# Side-chain replacements in a minibinder against 6-carboxy-5,6,7,8-tetrahydropterin synthase

The target is 6-carboxy-5,6,7,8-tetrahydropterin synthase from Fictibacillus macauensis ZFHKF-1, or possibly one domain of it. Its site is largely helical, with nonpolar side chains set among charged ones and a loop along one edge.

Target sequence: MASTNGPISATTLAVQNKVYIDRVLTDYGYVPKYPIINVTIGVSNTKPIFPEPGFIIDALTVQDVFNRLIRSRYDRRTLVQEGEPVPPEIKYPPAFVPFSPSLEQTSRYFYNILRPVFTKLGVRLDFVAVTTPIATARFTGQGIL

Starting binder, 67 residues: MSELEKELIKMMEEFKKENGISDKVYEKRKKLLIELMKELKAAGIDDEDVMATLEIVLKYHGRRYPN

Structure prediction before any mutation:
């Protein structure tokens, strides 16, 4: 229990981050109709917050971390797997990742980058969710991988 | 000591002076931030973003913005 998720919090704070992240799926191609348009970061308290201080973490602080670690690197870029051809028709410059940028793999990737920072901020990163116009993938770091 | 570690220590000394934190609290926070620095560098984050992230973590512990 303690090695995987610890005590269950009654409260989760979900912080939305508007983005535009294009993708080229390995062995499928460029998918300009299905960019990631939102990244939601879910955090929860690791210590009691009621009655004091009455909140988990400042939502703007969560966004500041996202801005430095994810937005600055990937917003208005096209995710392409390292070593794969870059289609000439992509709208935004390529950003290379070591995987095919499915929603599932991308959410896991963002989770792994963000988790140590939120741990040091004293909160638990419950999930990262990446959303296109038609789908959301939500990675929790728990369960069947 | 790496140049990035020197930069962190400079920021933390200024923070300590401005906020009047004890030597014991300072050393505990410094250890945690050095650990985080190493994790972010291992994740491939460039030095500018590493320092900006460490500053966020440092200042959050010393300042609160309620929702």
């Amino acid at each position: 229990m303690a090695s995987t998720n610890g005590p269950i919090s009654a409260t989760t704070l979900a912080v939305q981050n508007k983005v535009y992240i294009d993708r080229v799926l390995t062995d499928y191609g460029y998918v300009p109709k299905y960019p990631i348009i939102n990244v939601t970061i879910g955090v929860s308290n690791t210590k009691p917050i009621f009655p004091e201080p009455g909140f988990i973490i400042d939502a703007l602080t969560v966004q500041d971390v996202f801005n430095r670690l994810i937005r600055s690197r990937y917003d208005r870029r096209t995710l392409v797997q390292e070593g794969e051809p870059v289609p000439p028709e992509i709208k935004y410059p390529p950003a290379f990742v070591p995987f095919s940028p499915s929603l599932e793999q991308t959410s896991r990737y963002f989770y792994n980058i963000l988790r140590p920072v939120f741990t040091k901020l004293g909160v638990r990163l419950d999930f990262v969710a990446v959303t296109t116009p038609i789908a959301t993938a939500r990675f929790t770091g728990q369960g069947i991988l | 000591m790496s140049e990035l570690e020197k930069e962190l220590i400079k920021m933390m000394e200024e923070f300590k002076k401005e906020n009047g934190i004890s030597d014991k609290v300072y050393e505990k926070r410094k250890k945690l931030l050095i650990e985080l620095m190493k994790e972010l560098k291992a994740a491939g984050i460039d030095d500018e973003d590493v320092m900006a992230t460490l500053e966020i973590v440092l200042k959050y512990h010393g300042r609160r913005y309620p929702n």

At the outset, the binder's second helix lies against target L69, P116, V117 and K120. Its third helix runs from target R68 past V65 and L121 toward the loop carrying I57 and D58. All structures and outcomes here come from computational prediction, and none is measured in an assay. Each design is built on, and compared with, the best so far, called the working design. Replacements always refer to binder residues.

## The end of the second helix and the first helix

Our model estimates that A43W/D46S boosts binding. Binder A43 has no steady contact, whereas W43 lies against target Y109, N112 and I113 and makes a backbone hydrogen bond to R73. Position 46 stays off the target with either residue. Binder L40 also gains target V117, while binder E35 loses its salt bridge to K120. The broad indole ring plausibly helps by covering exposed surface, although neither replacement is tested alone. Both are carried forward.

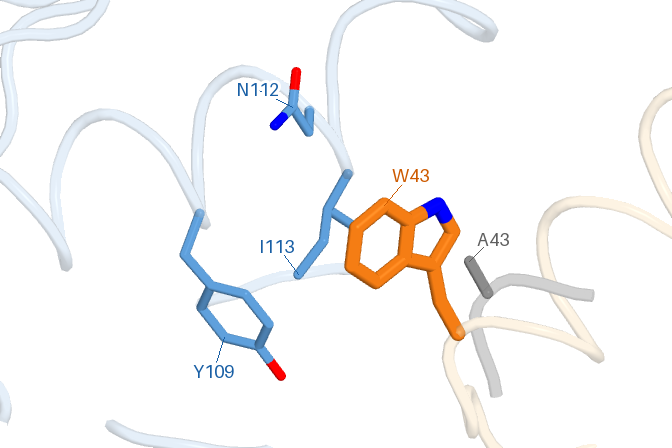
A43W beside target Y109, N112 and I113, with the old side chain gray, the new one orange and target residues blue. Dashes in these pictures mark polar contacts in a single prediction; some don't hold up in repeat predictions, and the text doesn't count them.

Variant M12T has a predicted affinity similar to that of the working design. Neither methionine nor threonine at this first-helix position steadily touches the target, which probably explains the indifference. M12 stays.

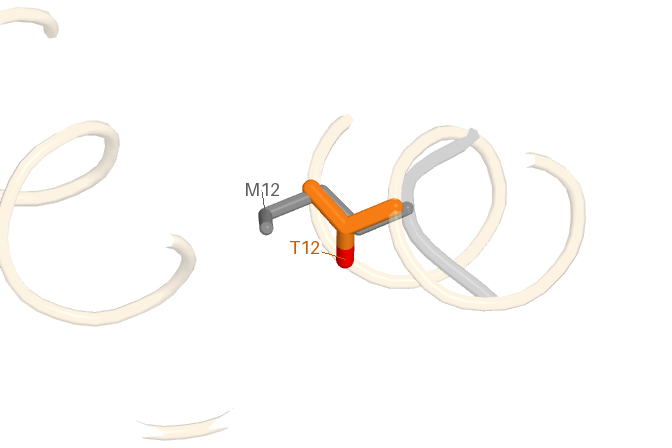
M12T, with no target residue near enough to draw.

## The central helices and their charged borders

The predicted effect of V57L on binding is negative. Binder V57 rests against target K120 and L121, and leucine keeps these contacts while reaching V117. The extra reach brings no benefit, perhaps because leucine's length and branching fit this space less well. Valine is retained.

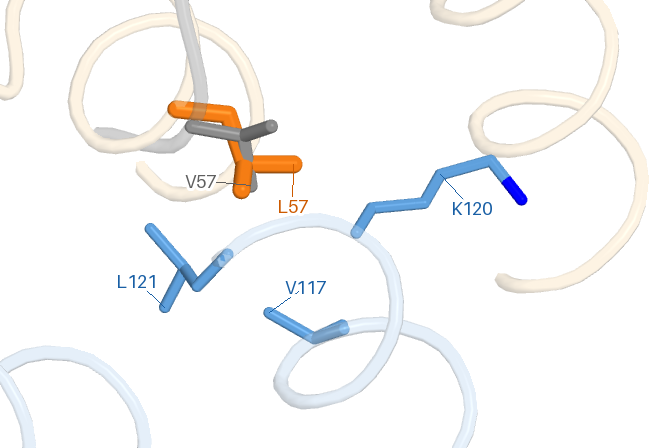
V57L with target V117, K120 and L121.

Consider D49Q/R64V, which is expected to worsen binding sharply. Binder D49 forms a salt bridge with target R68 and a hydrogen bond with S72; neutral glutamine touches both but makes neither bond. Binder R64 pairs with target D58 and D64, and valine loses those bridges. Binder N67 also releases the backbone of target I57. Lost charge pairing is a likely cause, but the two positions cannot be separated.

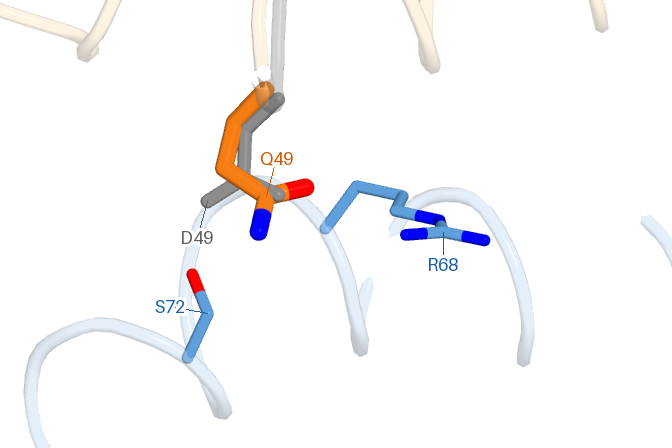
D49Q with target R68 and S72.

Our model estimates that L36F/L40M greatly diminishes binding. In the working design, binder L36 sits against target P116, V117 and K120, and binder L40 against L69 and V117. The variant cannot be placed reliably on the target, so its contacts are unknown. A rigid ring and a flexible methionine may fit poorly where the leucines meet, despite being hydrophobic themselves.

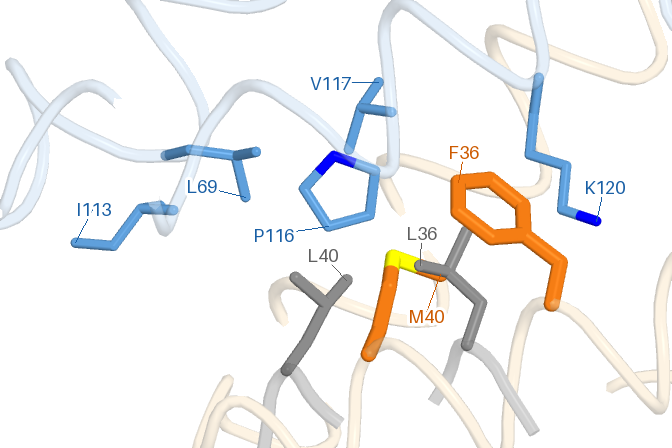
L36F/L40M with target L69, I113, P116, V117 and K120.

Variant V57A has a far lower predicted affinity than the working design. Alanine only grazes target K120 and L121, against which valine fits closely. Since leucine also fares worse, the position appears sensitive to size and shape in both directions.

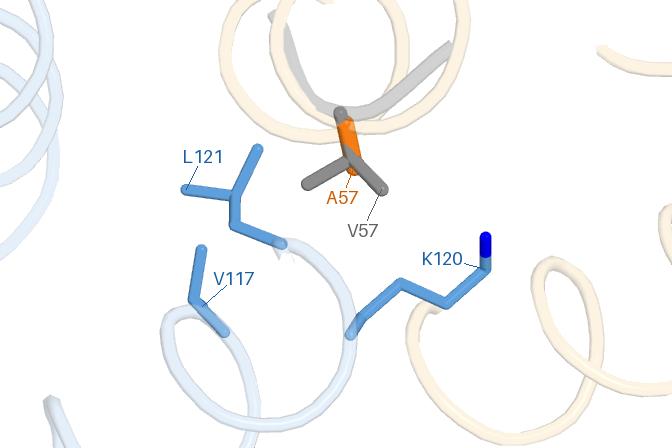
V57A with target V117, K120 and L121.

The predicted effect of E39W/L40M is strongly negative. Binder E39 touches target P116, and tryptophan extends this to N112 and I113, but M40 scarcely reaches the L69 and V117 that leucine covers. Binder L32, T53 and Y60 lose target K120, L69 and T61, respectively, while binder Y65 gains F50. This spread suggests a shifted fit. L40M has now appeared in two weaker designs, though never alone.

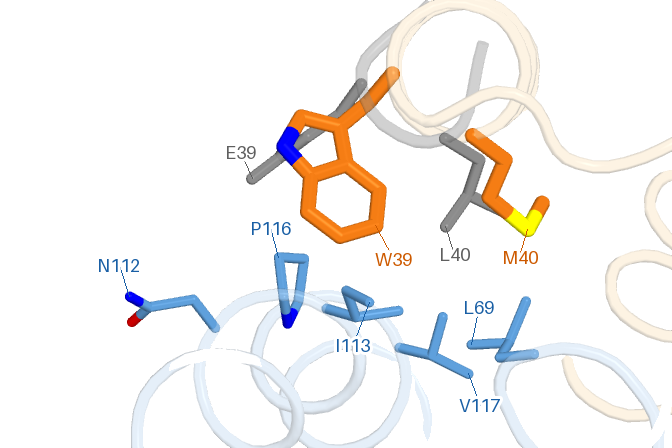
E39W/L40M with target L69, N112, I113, P116 and V117.

Consider E39D/D49G, which is expected to weaken binding greatly. Binder D39 keeps the contact with target P116, but G49 has no side chain to bond with R68 or S72. Binder L40 loses V117, and binder E35 regains its bridge to K120. As with D49Q, the missing carboxylate is a reasonable suspect, and glycine may also loosen the helix. A contribution from E39D remains possible.

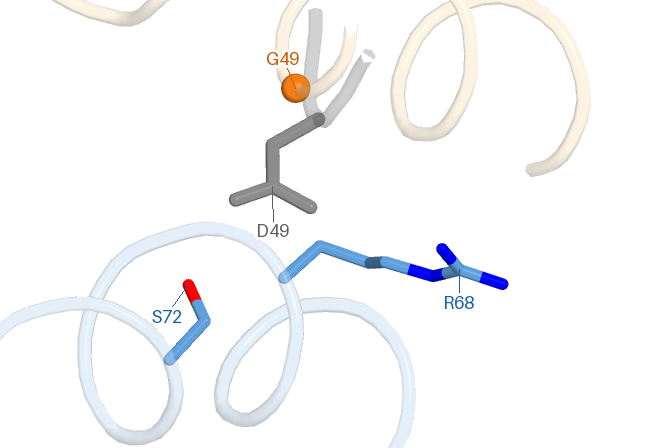
D49G with target R68 and S72.

Our model estimates that A52W markedly diminishes binding. Both alanine and tryptophan touch target R68, so the added bulk finds no new partner, and binder I56 loses target V65. The ring may hold the third helix away from the surface, suggesting that this position needs a small residue.

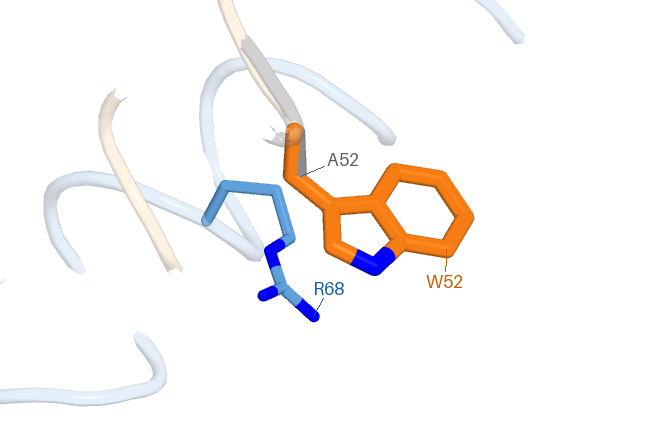
A52W with target R68.

Variant L36A/I56N falls far below the working design in predicted affinity. It shortens the binder leucine that covers target P116, V117 and K120, and puts a polar amide in place of the isoleucine against target D64 and V65. No dependable bound arrangement emerges. Losing nonpolar surface from both helices is a plausible cause, with each share unknown.

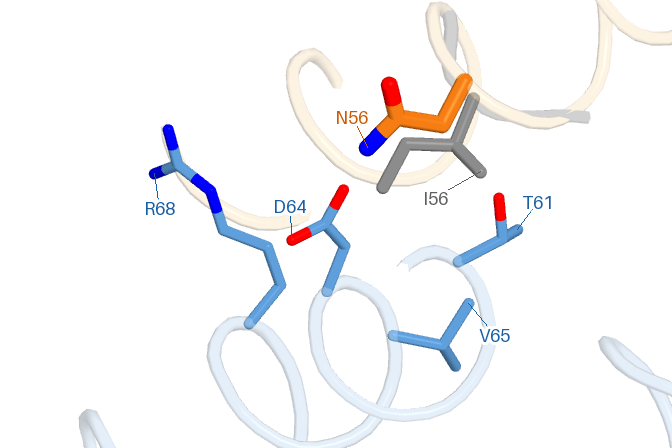
I56N with target T61, D64, V65 and R68, the variant laid onto the earlier design's pose.

The computed effect of E39M/R63W on binding is strongly negative. Methionine preserves the contact of binder position 39 with target P116. Binder R63 lies against target F55, but tryptophan finds no steady partner there. Binder L32 also loses K120, and binder N67 loses its hydrogen bonds to the backbone of target I57 and A59. The binder's tail may be displaced, although either replacement could contribute.

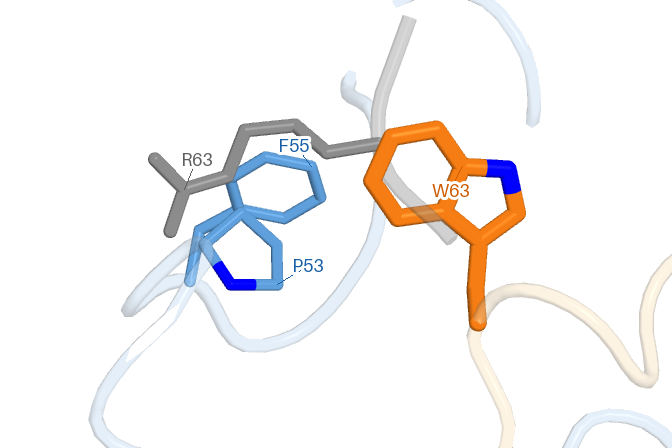
R63W with target P53 and F55, the old binder laid onto the new pose.

## The two ends of the hydrophobic face

Consider W43Y/V57S, which is expected to worsen binding. Binder Y43 keeps target Y109, I113 and the backbone hydrogen bond to R73, but misses N112. Small, polar S57 loses target K120 and only brushes V117 and L121, while binder R64 picks up F55. Reduced coverage could explain the decline, though the contacts do not show why it is milder than with V57A.

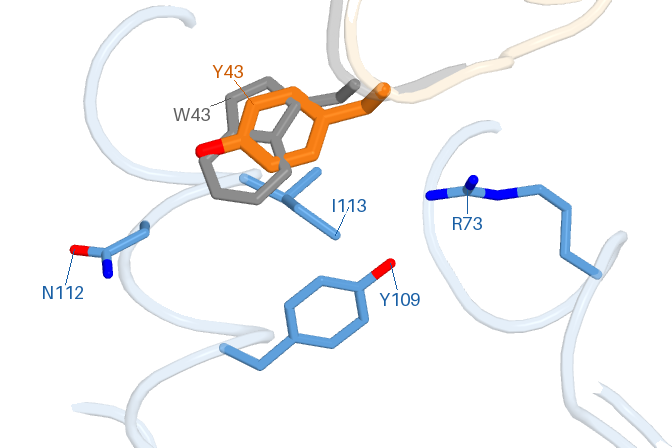
W43Y with target R73, Y109, N112 and I113.

Our model estimates that H61L boosts binding. Binder H61 has no steady target contact, and leucine makes only glancing contact with target K120 and L121. More changes nearby: binder E35 lies against K120 and forms a salt bridge with it, and binder R63 pairs with target D58. Meanwhile, binder V57 loses K120 and binder N67 loses its bonds to the target backbone. Leucine may suit this nonpolar edge and let the helices settle differently. It joins A43W/D46S in the working design.

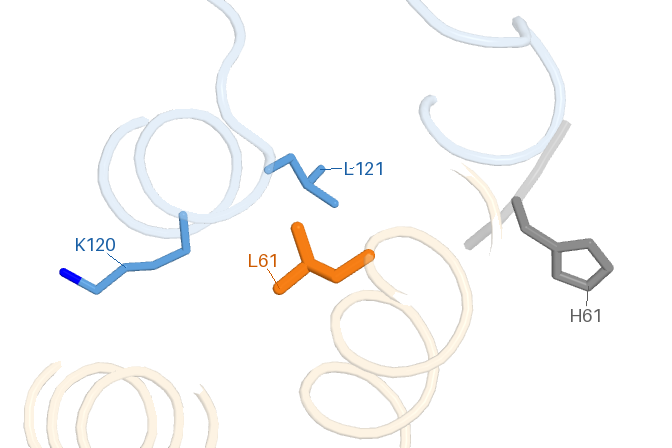
H61L with target K120 and L121, the old binder laid onto the new pose.

Variant W43Q/E55N has a much lower predicted affinity than this updated working design. Binder Q43 touches target I113 and hydrogen-bonds to its backbone, but gives up Y109, N112 and the bond to R73. Position 55 has no steady target contact with either residue. Binder I45 loses R73 and binder R63 loses its hydrogen bond to target T61, while binder Y60 gains one to the backbone of target I56. These changes do not identify which replacement is responsible.

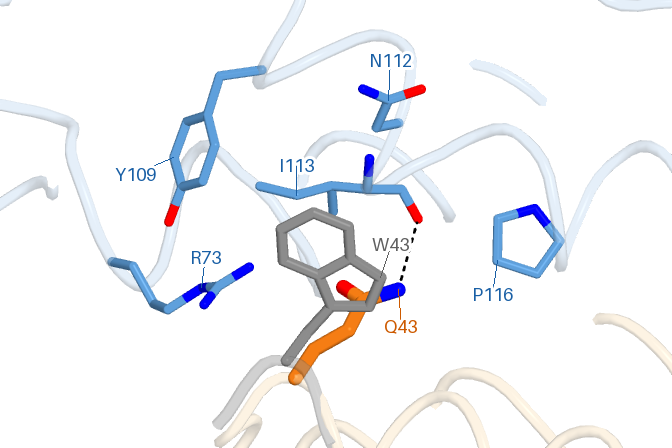
W43Q, from W43Q/E55N, with target R73, Y109, N112, I113 and P116.

The predicted effect of K31A/W43Q is roughly neutral. Binder position 31 stays clear of the target, Q43 makes the same contacts with target I113 as before, and binder I45 again loses R73. Tryptophan is therefore not indispensable, and its loss alone is unlikely to explain the preceding result. Suspicion shifts toward E55N, since asparagine is a poorer helix former than glutamate, although K31A might be compensating here. The working design keeps K31 and W43.

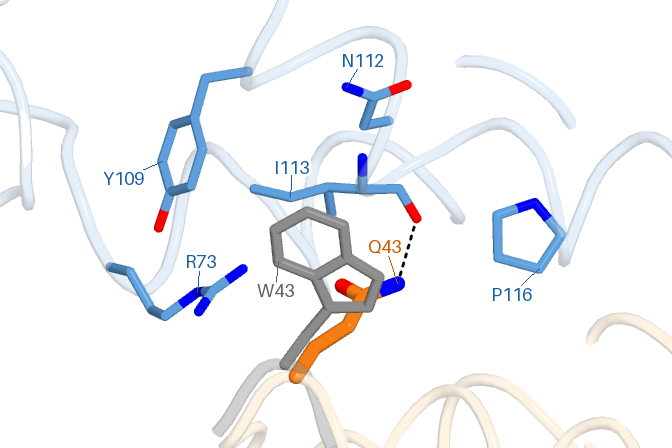
W43Q, from K31A/W43Q, with target R73, Y109, N112, I113 and P116.

## The connecting loops and their surroundings

Consider I45R, which is expected to worsen binding. Binder I45 lies against target L69 and R73. Arginine keeps both contacts but brings its positive charge close to that of R73. Repulsion plausibly outweighs a new backbone hydrogen bond from binder G44 to R73.

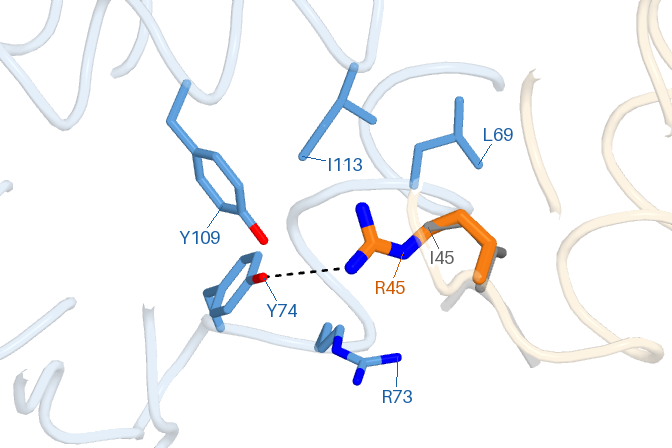
I45R with target L69, R73, Y74, Y109 and I113.

Our model estimates that I21T leaves binding essentially unchanged. This binder loop position has no steady target contact before or after, and it seems to tolerate a more polar residue. The replacement is not adopted.

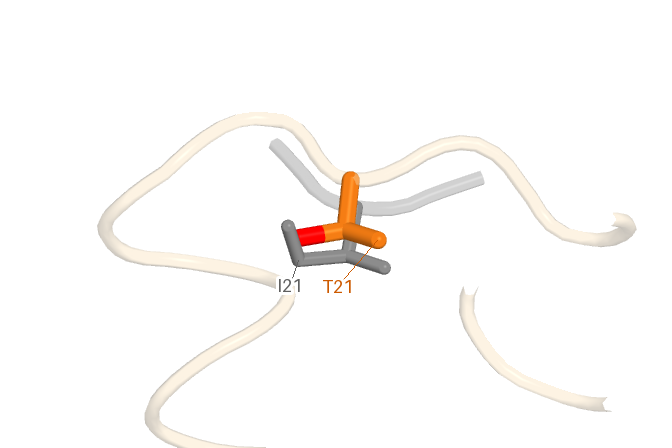
I21T, with no target residue within drawing range.

Variant V50A has a far lower predicted affinity than the working design. Neither residue steadily touches the target, and the only contact lost is the hydrogen bond from binder R63 to target T61. The contacts explain little of so large a drop. Valine may support the binder's own core and thereby position the third helix.

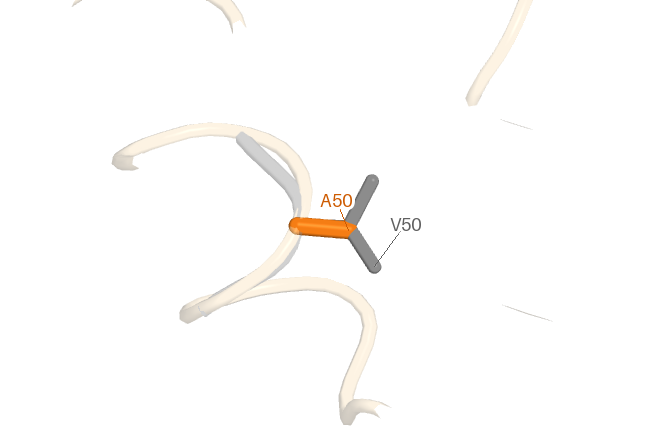
V50A, with no target residue close enough to appear.

The predicted effect of I45L/R64Q is negative. Binder L45 touches target L69 and R73, as isoleucine does. Binder R64 has no steady contact in this working design, and glutamine merely skims target E52, P53 and F55. The contacts offer no clear explanation, and neither replacement can be singled out.

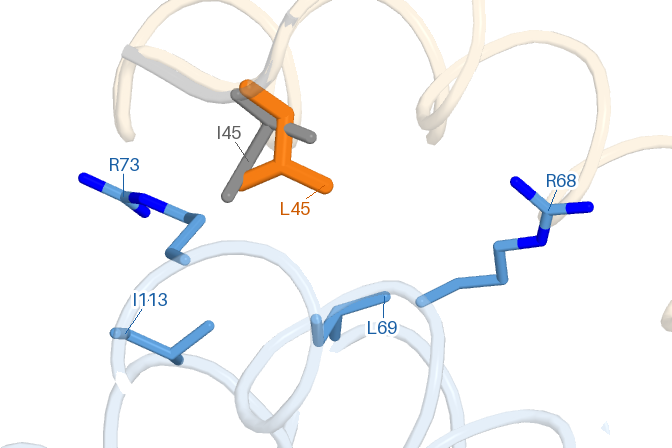
I45L with target R68, L69, R73 and I113.

## The resulting interface

The best design overall carries A43W/D46S/H61L. It is predicted to bind far better than the starting binder, and its interface is modelled with confidence.

Final binder: MSELEKELIKMMEEFKKENGISDKVYEKRKKLLIELMKELKAWGISDEDVMATLEIVLKYLGRRYPN

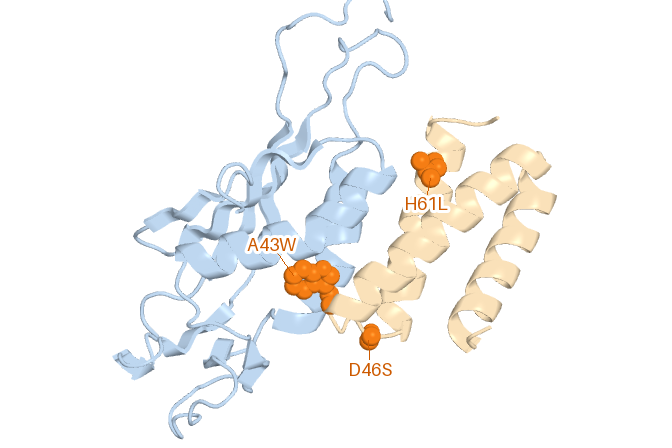
The final complex, with the target pale blue, the binder pale orange and side chains that differ from the start shown as orange spheres.

The predictions favor a closely fitted nonpolar center: binder L36 and L40 over target P116, V117 and L69, with binder I56 against V65 and Y60 against I57, T61 and L121. Binder position 57 does best with valine, and position 52 with a small residue beside target R68. At one end, binder L61 is favored over histidine. At the other, W43 covers target Y109, N112 and I113, although glutamine is tolerated alongside K31A, and I45 offers an uncharged side chain to L69 and R73.

Around this center, the favored design pairs opposite charges: binder D49 with target R68, E35 with K120, and R63 with D58. Support for the individual pairs is indirect, coming from contacts and combined replacements.

The predictions argue against bulk at binder position 52, a longer or shorter side chain at 57, positive charge near target R73, and removal of the carboxylate at 49. Binder positions 12 and 21 accept threonine, but a residue off the interface is not necessarily free to change: V50 is best kept, and E55 deserves caution.